The target is ribosomal RNA small subunit methyltransferase E from Actinomycetota.

Target sequence: MSLPLFLVDSLDADVLDGPEGHHAPPAPRLVVAQGIAKGDRGELAVQAMTEAGVDEIVPWTATRSVARWKDDRPLERWRATAREAAKQARRPWLPVVSAPVSTAALAPRVTFVLHEEATVRLSTVELPLRDELVLVVGPEGGVAPEELSVFTSAGAVPVRLGDAVLRTSTAGVAALSVLSARLGRW

Starting minibinder: RRKVKGLAIYGDYPIYYELDGNTATLWFYSMKTGRRIATETFEYESEEDFLRKLRETADRVIQ

Predicted starting complex, target first:
């Protein structure tokens, strides 16, 4: 089988090698669990997060997601969006776009949950020493109280970005920007 | 000593490559799982030769 081959015109001799070779950016990896969103809103989130250098996007089957994925086509659209965004932004790596996960399967992995009523700010919260930081972004309807309880019971910290309520398509890239600045990457 | 690093996208398979002198090392991954599928090495004589061998290797590995 012969697939399309595209070289991303990105050359960086200073990219750090991880235990798996050249593909491992410095720890921590930045992971966004994106609540599945209606229409093209999820693809907009994927595009923006890829441009900002996210390492993995996890589609999350949130209770308050209006959209329901019935086959692989929406997932393949997110993957295609990530490929195109990486090409356009000349990213030195392609983010992983993994299979959708339930709240229960996601919870043990989660570091932060974006929540508008949180009293802790992402800009000042303690960043734990881990191989990855996983941030949950809710769908249009937000994170349900039961979901927040599941995440916090597993150790996640609810955080807010600022005073404004961000749309699901923009919250992830905004959070990535804050984290990237705090990690000295930006 | 300086190594050239880059990314090639072959379908759903990012290929990270490193050029050290005339030796290319390729790491094949899956964007679905993030796991490494294969590691390949070849010698090349020119940019054109590198691109040809890159495609030949990708066609073989992902088959």
């Amino acid at each position: 089988m012969s697939l399309p081959l595209f070289l991303v015109d990105s050359l960086d001799a200073d990219v750090l090698d991880g235990p798996e070779g050249h593909h491992a950016p410095p720890a921590p990896r930045l992971v966004v669990a994106q609540g599945i969103a209606k229409g093209d809103r999820g693809e907009l989130a994927v595009q923006a997060m890829t441009e900002a250098g996210v390492d993995e996007i996890v589609p999350w089957t949130a209770t308050r997601s209006v959209a329901r994925w019935k086959d692989d086509r929406p997932l393949e659209r997110w993957r295609a969006t990530a490929r195109e965004a990486a090409k356009q932004a000349r990213r030195p790596w392609l983010p992983v776009v993994s299979a959708p996960v339930s709240t229960a399967a996601l919870a043990p992995r989660v570091t932060f949950v974006l929540h508008e009523e949180a009293t802790v700010r992402l800009s000042t919260v303690e960043l734990p020493l881990r191989d990855e930081l996983v941030l949950v972004v809710g769908p249009e309807g937000g994170v349900a109280p039961e979901e927040l309880s599941v995440f916090t019971s597993a150790g996640a910290v609810p955080v807010r970005l600022g005073d404004a309520v961000l749309r699901t398509s923009t919250a992830g890239v905004a959070a990535l920007s804050v984290l990237s600045a705090r990690l000295g990457r930006w | 000593r300086r190594k050239v690093k880059g990314l090639a996208i072959y379908g759903d398979y990012p290929i990270y490559y490193e050029l050290d002198g005339n030796t290319a090392t390729l790491w094949f991954y899956s964007m679905k799982t993030g796991r490494r599928i294969a590691t390949e090495t070849f010698e090349y004589e020119s940019e054109e030769d590198f691109l040809r061998k890159l495609r030949e290797t990708a066609d073989r590995v992902i088959q």

None of these binders has been made or assayed, so every structure and outcome is a prediction.

## Round 1: A8S and Y16M

What happens when the starting binder, our first reference, takes A8S in strand 1 and Y16M in strand 2?

Result: The pair is predicted to be very damaging. A8 rests against target L7, while Y16 contacts target H23 and W93 and hydrogen-bonds to the L94 backbone. The variant cannot be placed reliably. Methionine lacks tyrosine's ring and hydroxyl, and serine adds polarity beside a leucine, so either could be responsible.

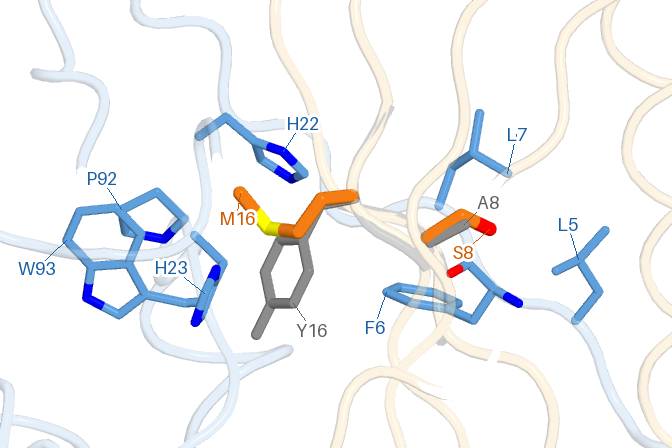
Binder A8S and Y16M near target L7, H23 and W93, with old side chains gray, new ones orange and target residues blue. Here and below, any dashes link polar atoms that lie close in one sampled model; the description keeps to bonds found in a majority of the models.

## Round 2: K5Y and M31F

How do two new aromatics fare, K5Y in strand 1 and M31F in a loop?

Result: By the model, this binder is far less likely to bind. K5 forms a salt bridge with target D17, and M31 lies against target R79, R83 and L94. Tyrosine gives up the charge, and phenylalanine may be too rigid for methionine's place, but no dependable pose emerges to test either idea.

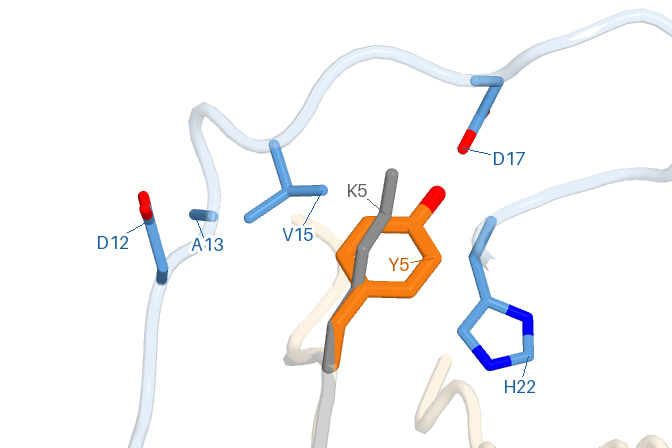
Binder K5Y beside target A13, D17 and H22.

## Round 3: L7A and Q63S

What about smaller side chains, with L7A in strand 1 and Q63S at the C-terminus?

Result: The variant is far inferior by the score. Binder L7 pairs backbone to backbone with target V8 and nestles against V8, P92 and W93, whereas Q63 only grazes target M1. The new binding mode is uncertain. Lost leucine packing is the likelier cause, though the replacements are not tested separately.

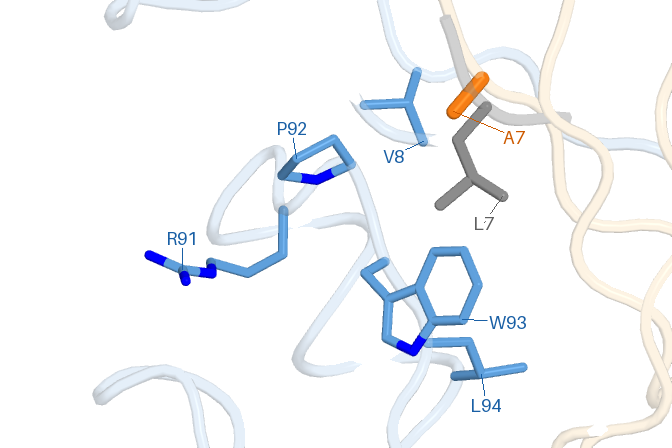
Binder L7A among target V8, P92 and W93.

## Round 4: L7Y

And if the same binder position grows instead, through L7Y alone?

Result: This too is predicted to be severely damaging. Leucine's fit against target V8, P92 and W93 gives way to an unresolved complex. A longer ring with a polar tip probably does not suit that nonpolar patch.

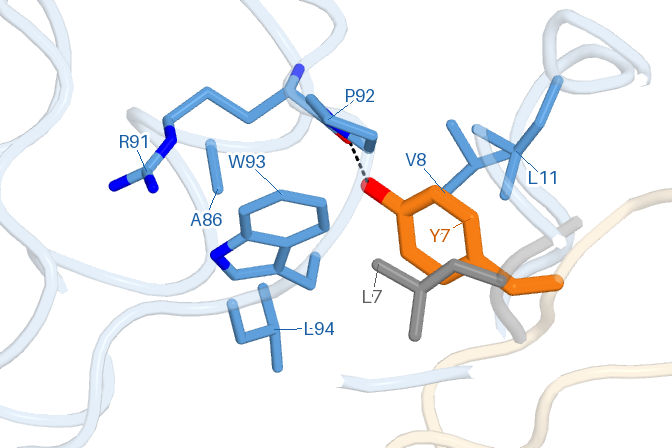
Binder L7Y with target V8, P92, W93 and L94.

## Round 5: Y13F and D59Y

What follows from Y13F in strand 2 together with D59Y in the helix?

Result: Binding becomes much less likely, by the model. In the reference, Y13 touches target L3 and D59 touches target S2; the variant has no trustworthy placement. The missing hydroxyl or the added bulk could matter, but these contacts do not explain so large a drop.

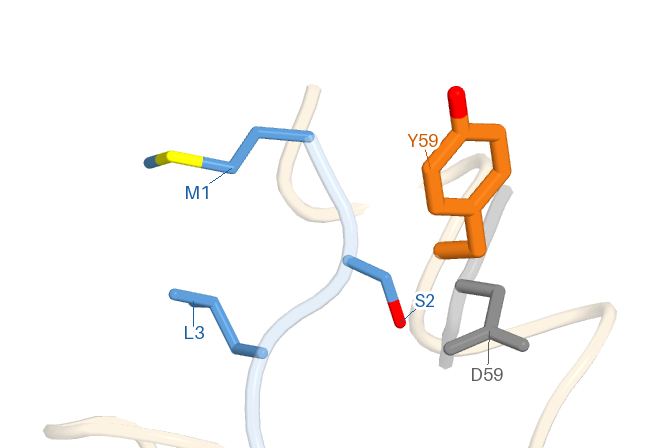
Binder D59Y next to target M1, S2 and L3.

## Round 6: Q63F

How does the binder respond to Q63F at its C-terminus?

Result: The replacement is predicted to be advantageous, and it enters the reference. Where glutamine only brushes target M1, phenylalanine lies against M1, S2 and L3. The ring plausibly gives the target's N-terminus a broader nonpolar surface to rest on. The gain comes even though binder K5 loses its salt bridge to target D17 and binder Y16 its contact with target H23.

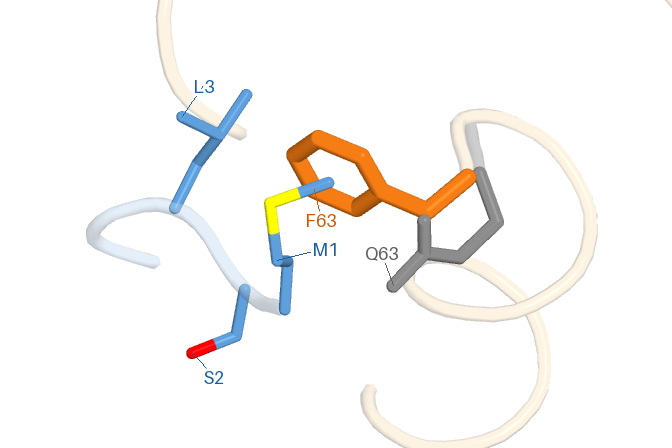
Binder Q63F alongside target M1, S2 and L3.

## Round 7: M31L

What does the loop replacement M31L do on its own?

Result: By the score, it falls far below the reference. M31 leans on target R79, R83 and L94, and its backbone hydrogen-bonds to that of target V97. With leucine, the model finds no convincing arrangement. Both residues are hydrophobic, which suggests that methionine's slender, flexible shape is what counts.

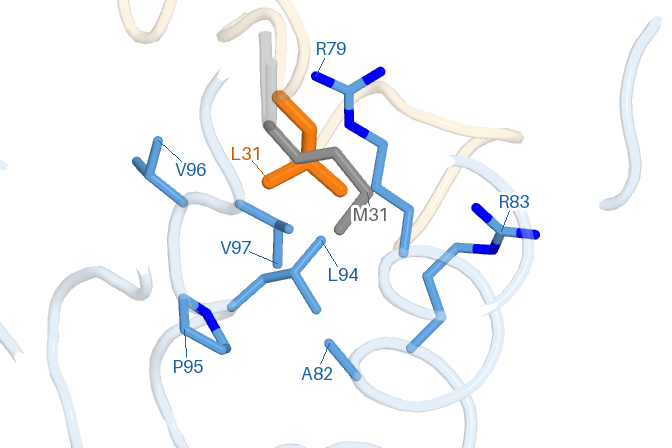
Binder M31L near target R79, R83, L94 and V97.

## Round 8: P14M and Y16L

Suppose strand 2 takes both P14M and Y16L: what then?

Result: The combination is predicted to be highly damaging. P14 sits against target L94, while Y16 touches target W93 and hydrogen-bonds to the L94 backbone. The variant's pose is unsettled. Leucine, like methionine in round 1, has no hydroxyl to offer, but removing proline's constraint could also contribute.

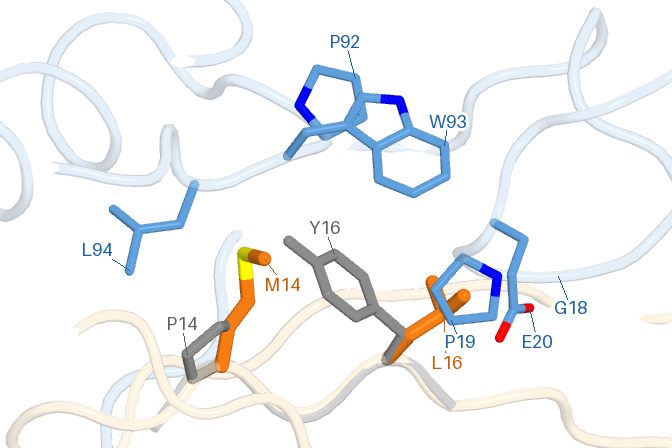
Binder P14M and Y16L by target P92, W93 and L94.

## Round 9: Y10A

What is the effect of Y10A in strand 1?

Result: The model rates the binder much less likely to bind. Y10 spans target S2, L3 and L5 and hydrogen-bonds to the L3 backbone; alanine keeps only packing against L3. Binder G11 also loses its backbone bond to target P4, and binder Y13 its contact with target L3. New contacts from binder D59 to target S2 and binder I62 to target L3 do not compensate. The tyrosine seems to hold this target segment in place for its neighbours.

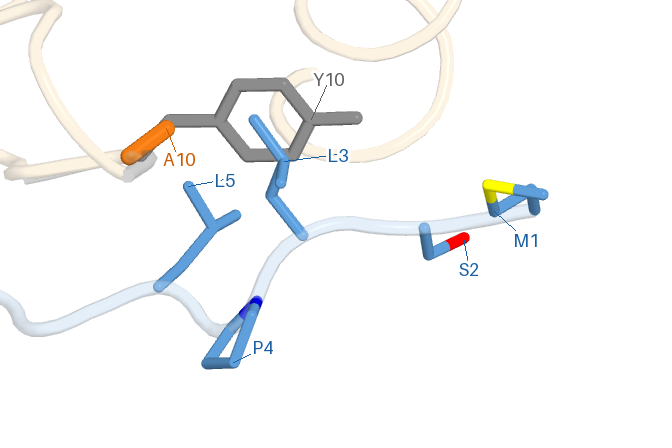
Binder Y10A against target residues M1 through L5.

## Round 10: L7E and I62L

Where do L7E in strand 1 and I62L in the helix leave the design?

Result: It ends up greatly inferior by the score. Binder L7 lies among target V8, P92 and W93, while I62 hardly reaches target L3. No reliable complex is predicted for the variant. Burying glutamate's charge in a nonpolar patch is the natural suspect, although I62L cannot be cleared.

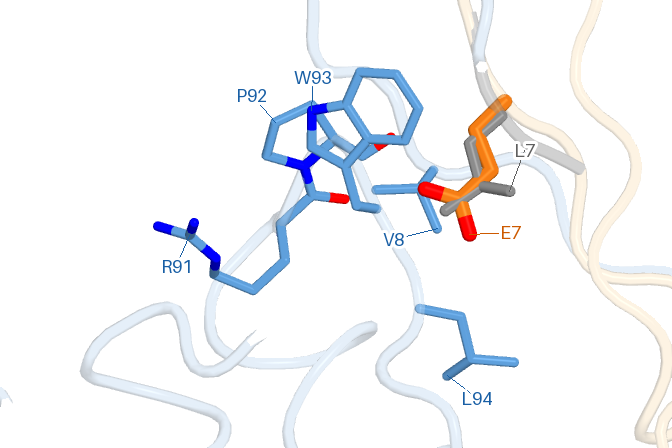
Binder L7E facing target V8, P92 and W93.

## Round 11: K3R and V4A

What comes of K3R and V4A in the binder's N-terminal loop?

Result: The design is more likely to bind, by the model, and both replacements join Q63F in the reference. Neither lysine nor arginine at position 3 holds a lasting target contact here, and alanine gives up valine's faint touch on target L11. The contacts leave this gain unexplained.

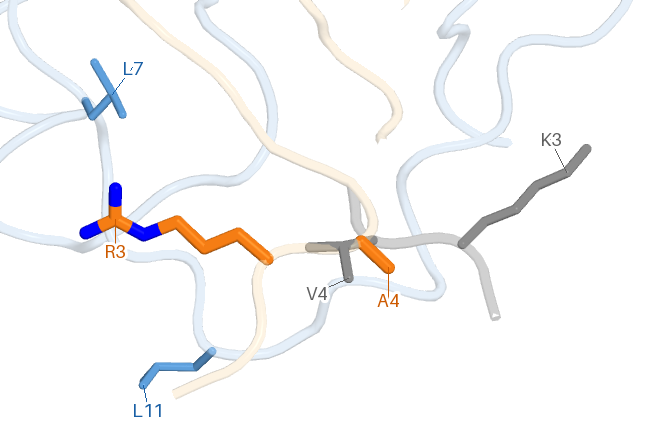
Binder K3R and V4A, shown with target L7 and L11.

## Round 12: R3M and F63L

How do R3M and F63L, at opposite ends of the binder, work out?

Result: Together they are predicted to be very damaging. R3 has no consistent partner in the reference, but F63 covers target M1, S2 and L3. The variant cannot be positioned with confidence. Losing the ring is a plausible cause given round 6, though the lost charge may share the blame.

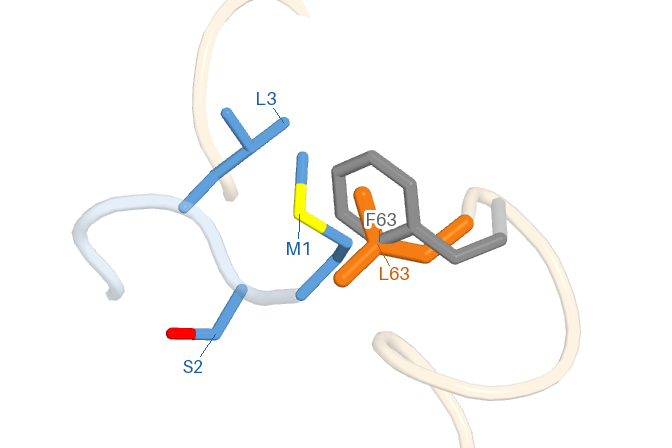
Binder F63L beside target M1, S2 and L3.

## Round 13: M31R and I62V

What if a loop takes M31R and the helix takes I62V?

Result: The score marks this variant as far inferior. I62 only skims target L3, whereas M31 lies against target R79, R83 and L94. Another arginine there would probably be repelled by the target's positive charges. That remains an inference, since the new pose is uncertain and I62V comes along too.

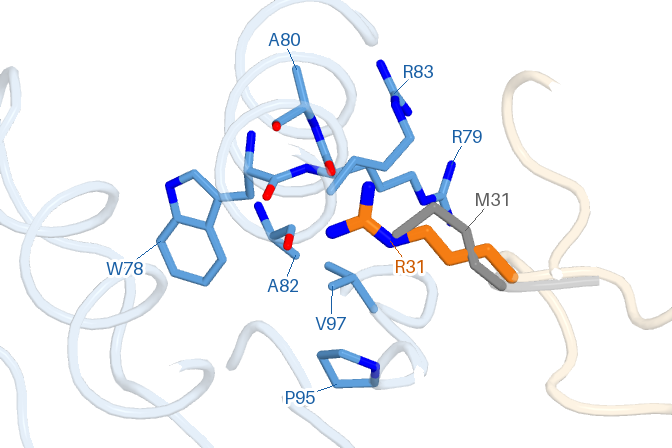
Binder M31R near target R79, R83 and V97.

## Round 14: E18I and L51D

What happens when E18I removes a charge from strand 2 and L51D adds one to the helix?

Result: This design is superior by the score and becomes the reference. E18 has no stable target contact, while isoleucine settles against target H22. Meanwhile, L51's packing against target L7 dwindles to a light touch with aspartate. The new nonpolar contact may outweigh that loss, but neither replacement can be credited alone.

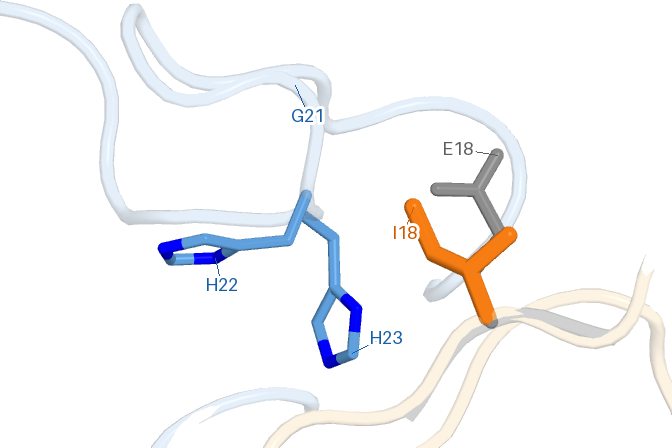
Binder E18I next to target G21, H22 and H23.

## Round 15: I9L

How does a swap between isomers, I9L in strand 1, turn out?

Result: It is predicted to be strongly damaging, and the reference stands. I9 pairs its backbone with target F6 and fits among target V8, R83, K87 and L94. Leucine yields no dependable pose. Since size is unchanged, the site probably depends on isoleucine's branching near the backbone, which also favors a strand.

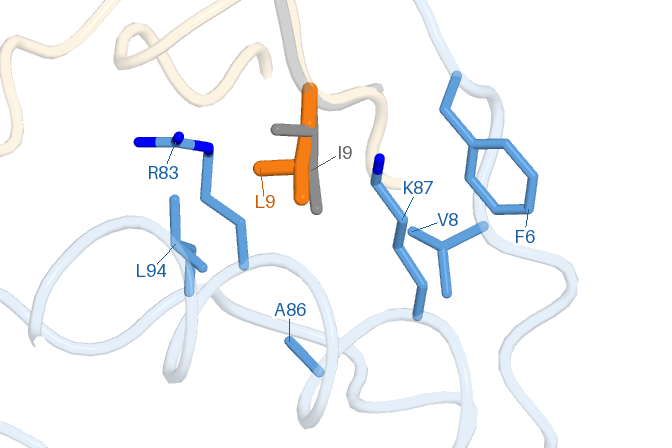
Binder I9L among target F6, V8, R83, K87 and L94.

## What the target wants

The best design is that of round 14, carrying K3R, V4A, E18I, L51D and Q63F. By the model, it is far more likely to bind than the start, and its interface is confidently predicted.

Final sequence: RRRAKGLAIYGDYPIYYILDGNTATLWFYSMKTGRRIATETFEYESEEDFDRKLRETADRVIF

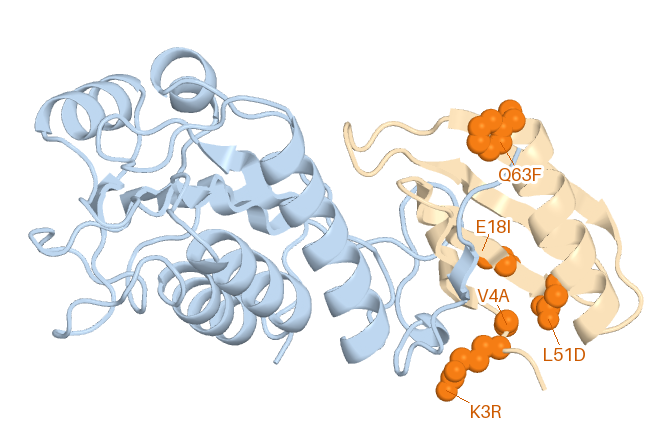
The final complex, with the target pale blue, the binder pale orange and side chains that differ from the start as orange spheres.

The predictions favor a binder whose L7, I9 and G11 pair backbone to backbone with target V8, F6 and P4. Along that stretch they favor leucine at 7 for the target's P92 and W93 patch, isoleucine at 9, and tyrosine at 10 against the target's N-terminus. Flexible methionine at 31 suits the surface around target R79 and R83, and phenylalanine at 63 extends the packing over target M1 to L3. Tyrosine at 16 and a nonpolar residue at 18, near target H22, also appear useful, though that evidence comes from paired replacements.

They disfavor tyrosine at binder position 7, alanine at 10, and even the seemingly mild leucine at 9 or 31. With less certainty, they also argue against shrinking position 7 or placing a negative charge there or a positive one at 31. The predicted gains come from keeping the central contacts intact and adjusting the edges.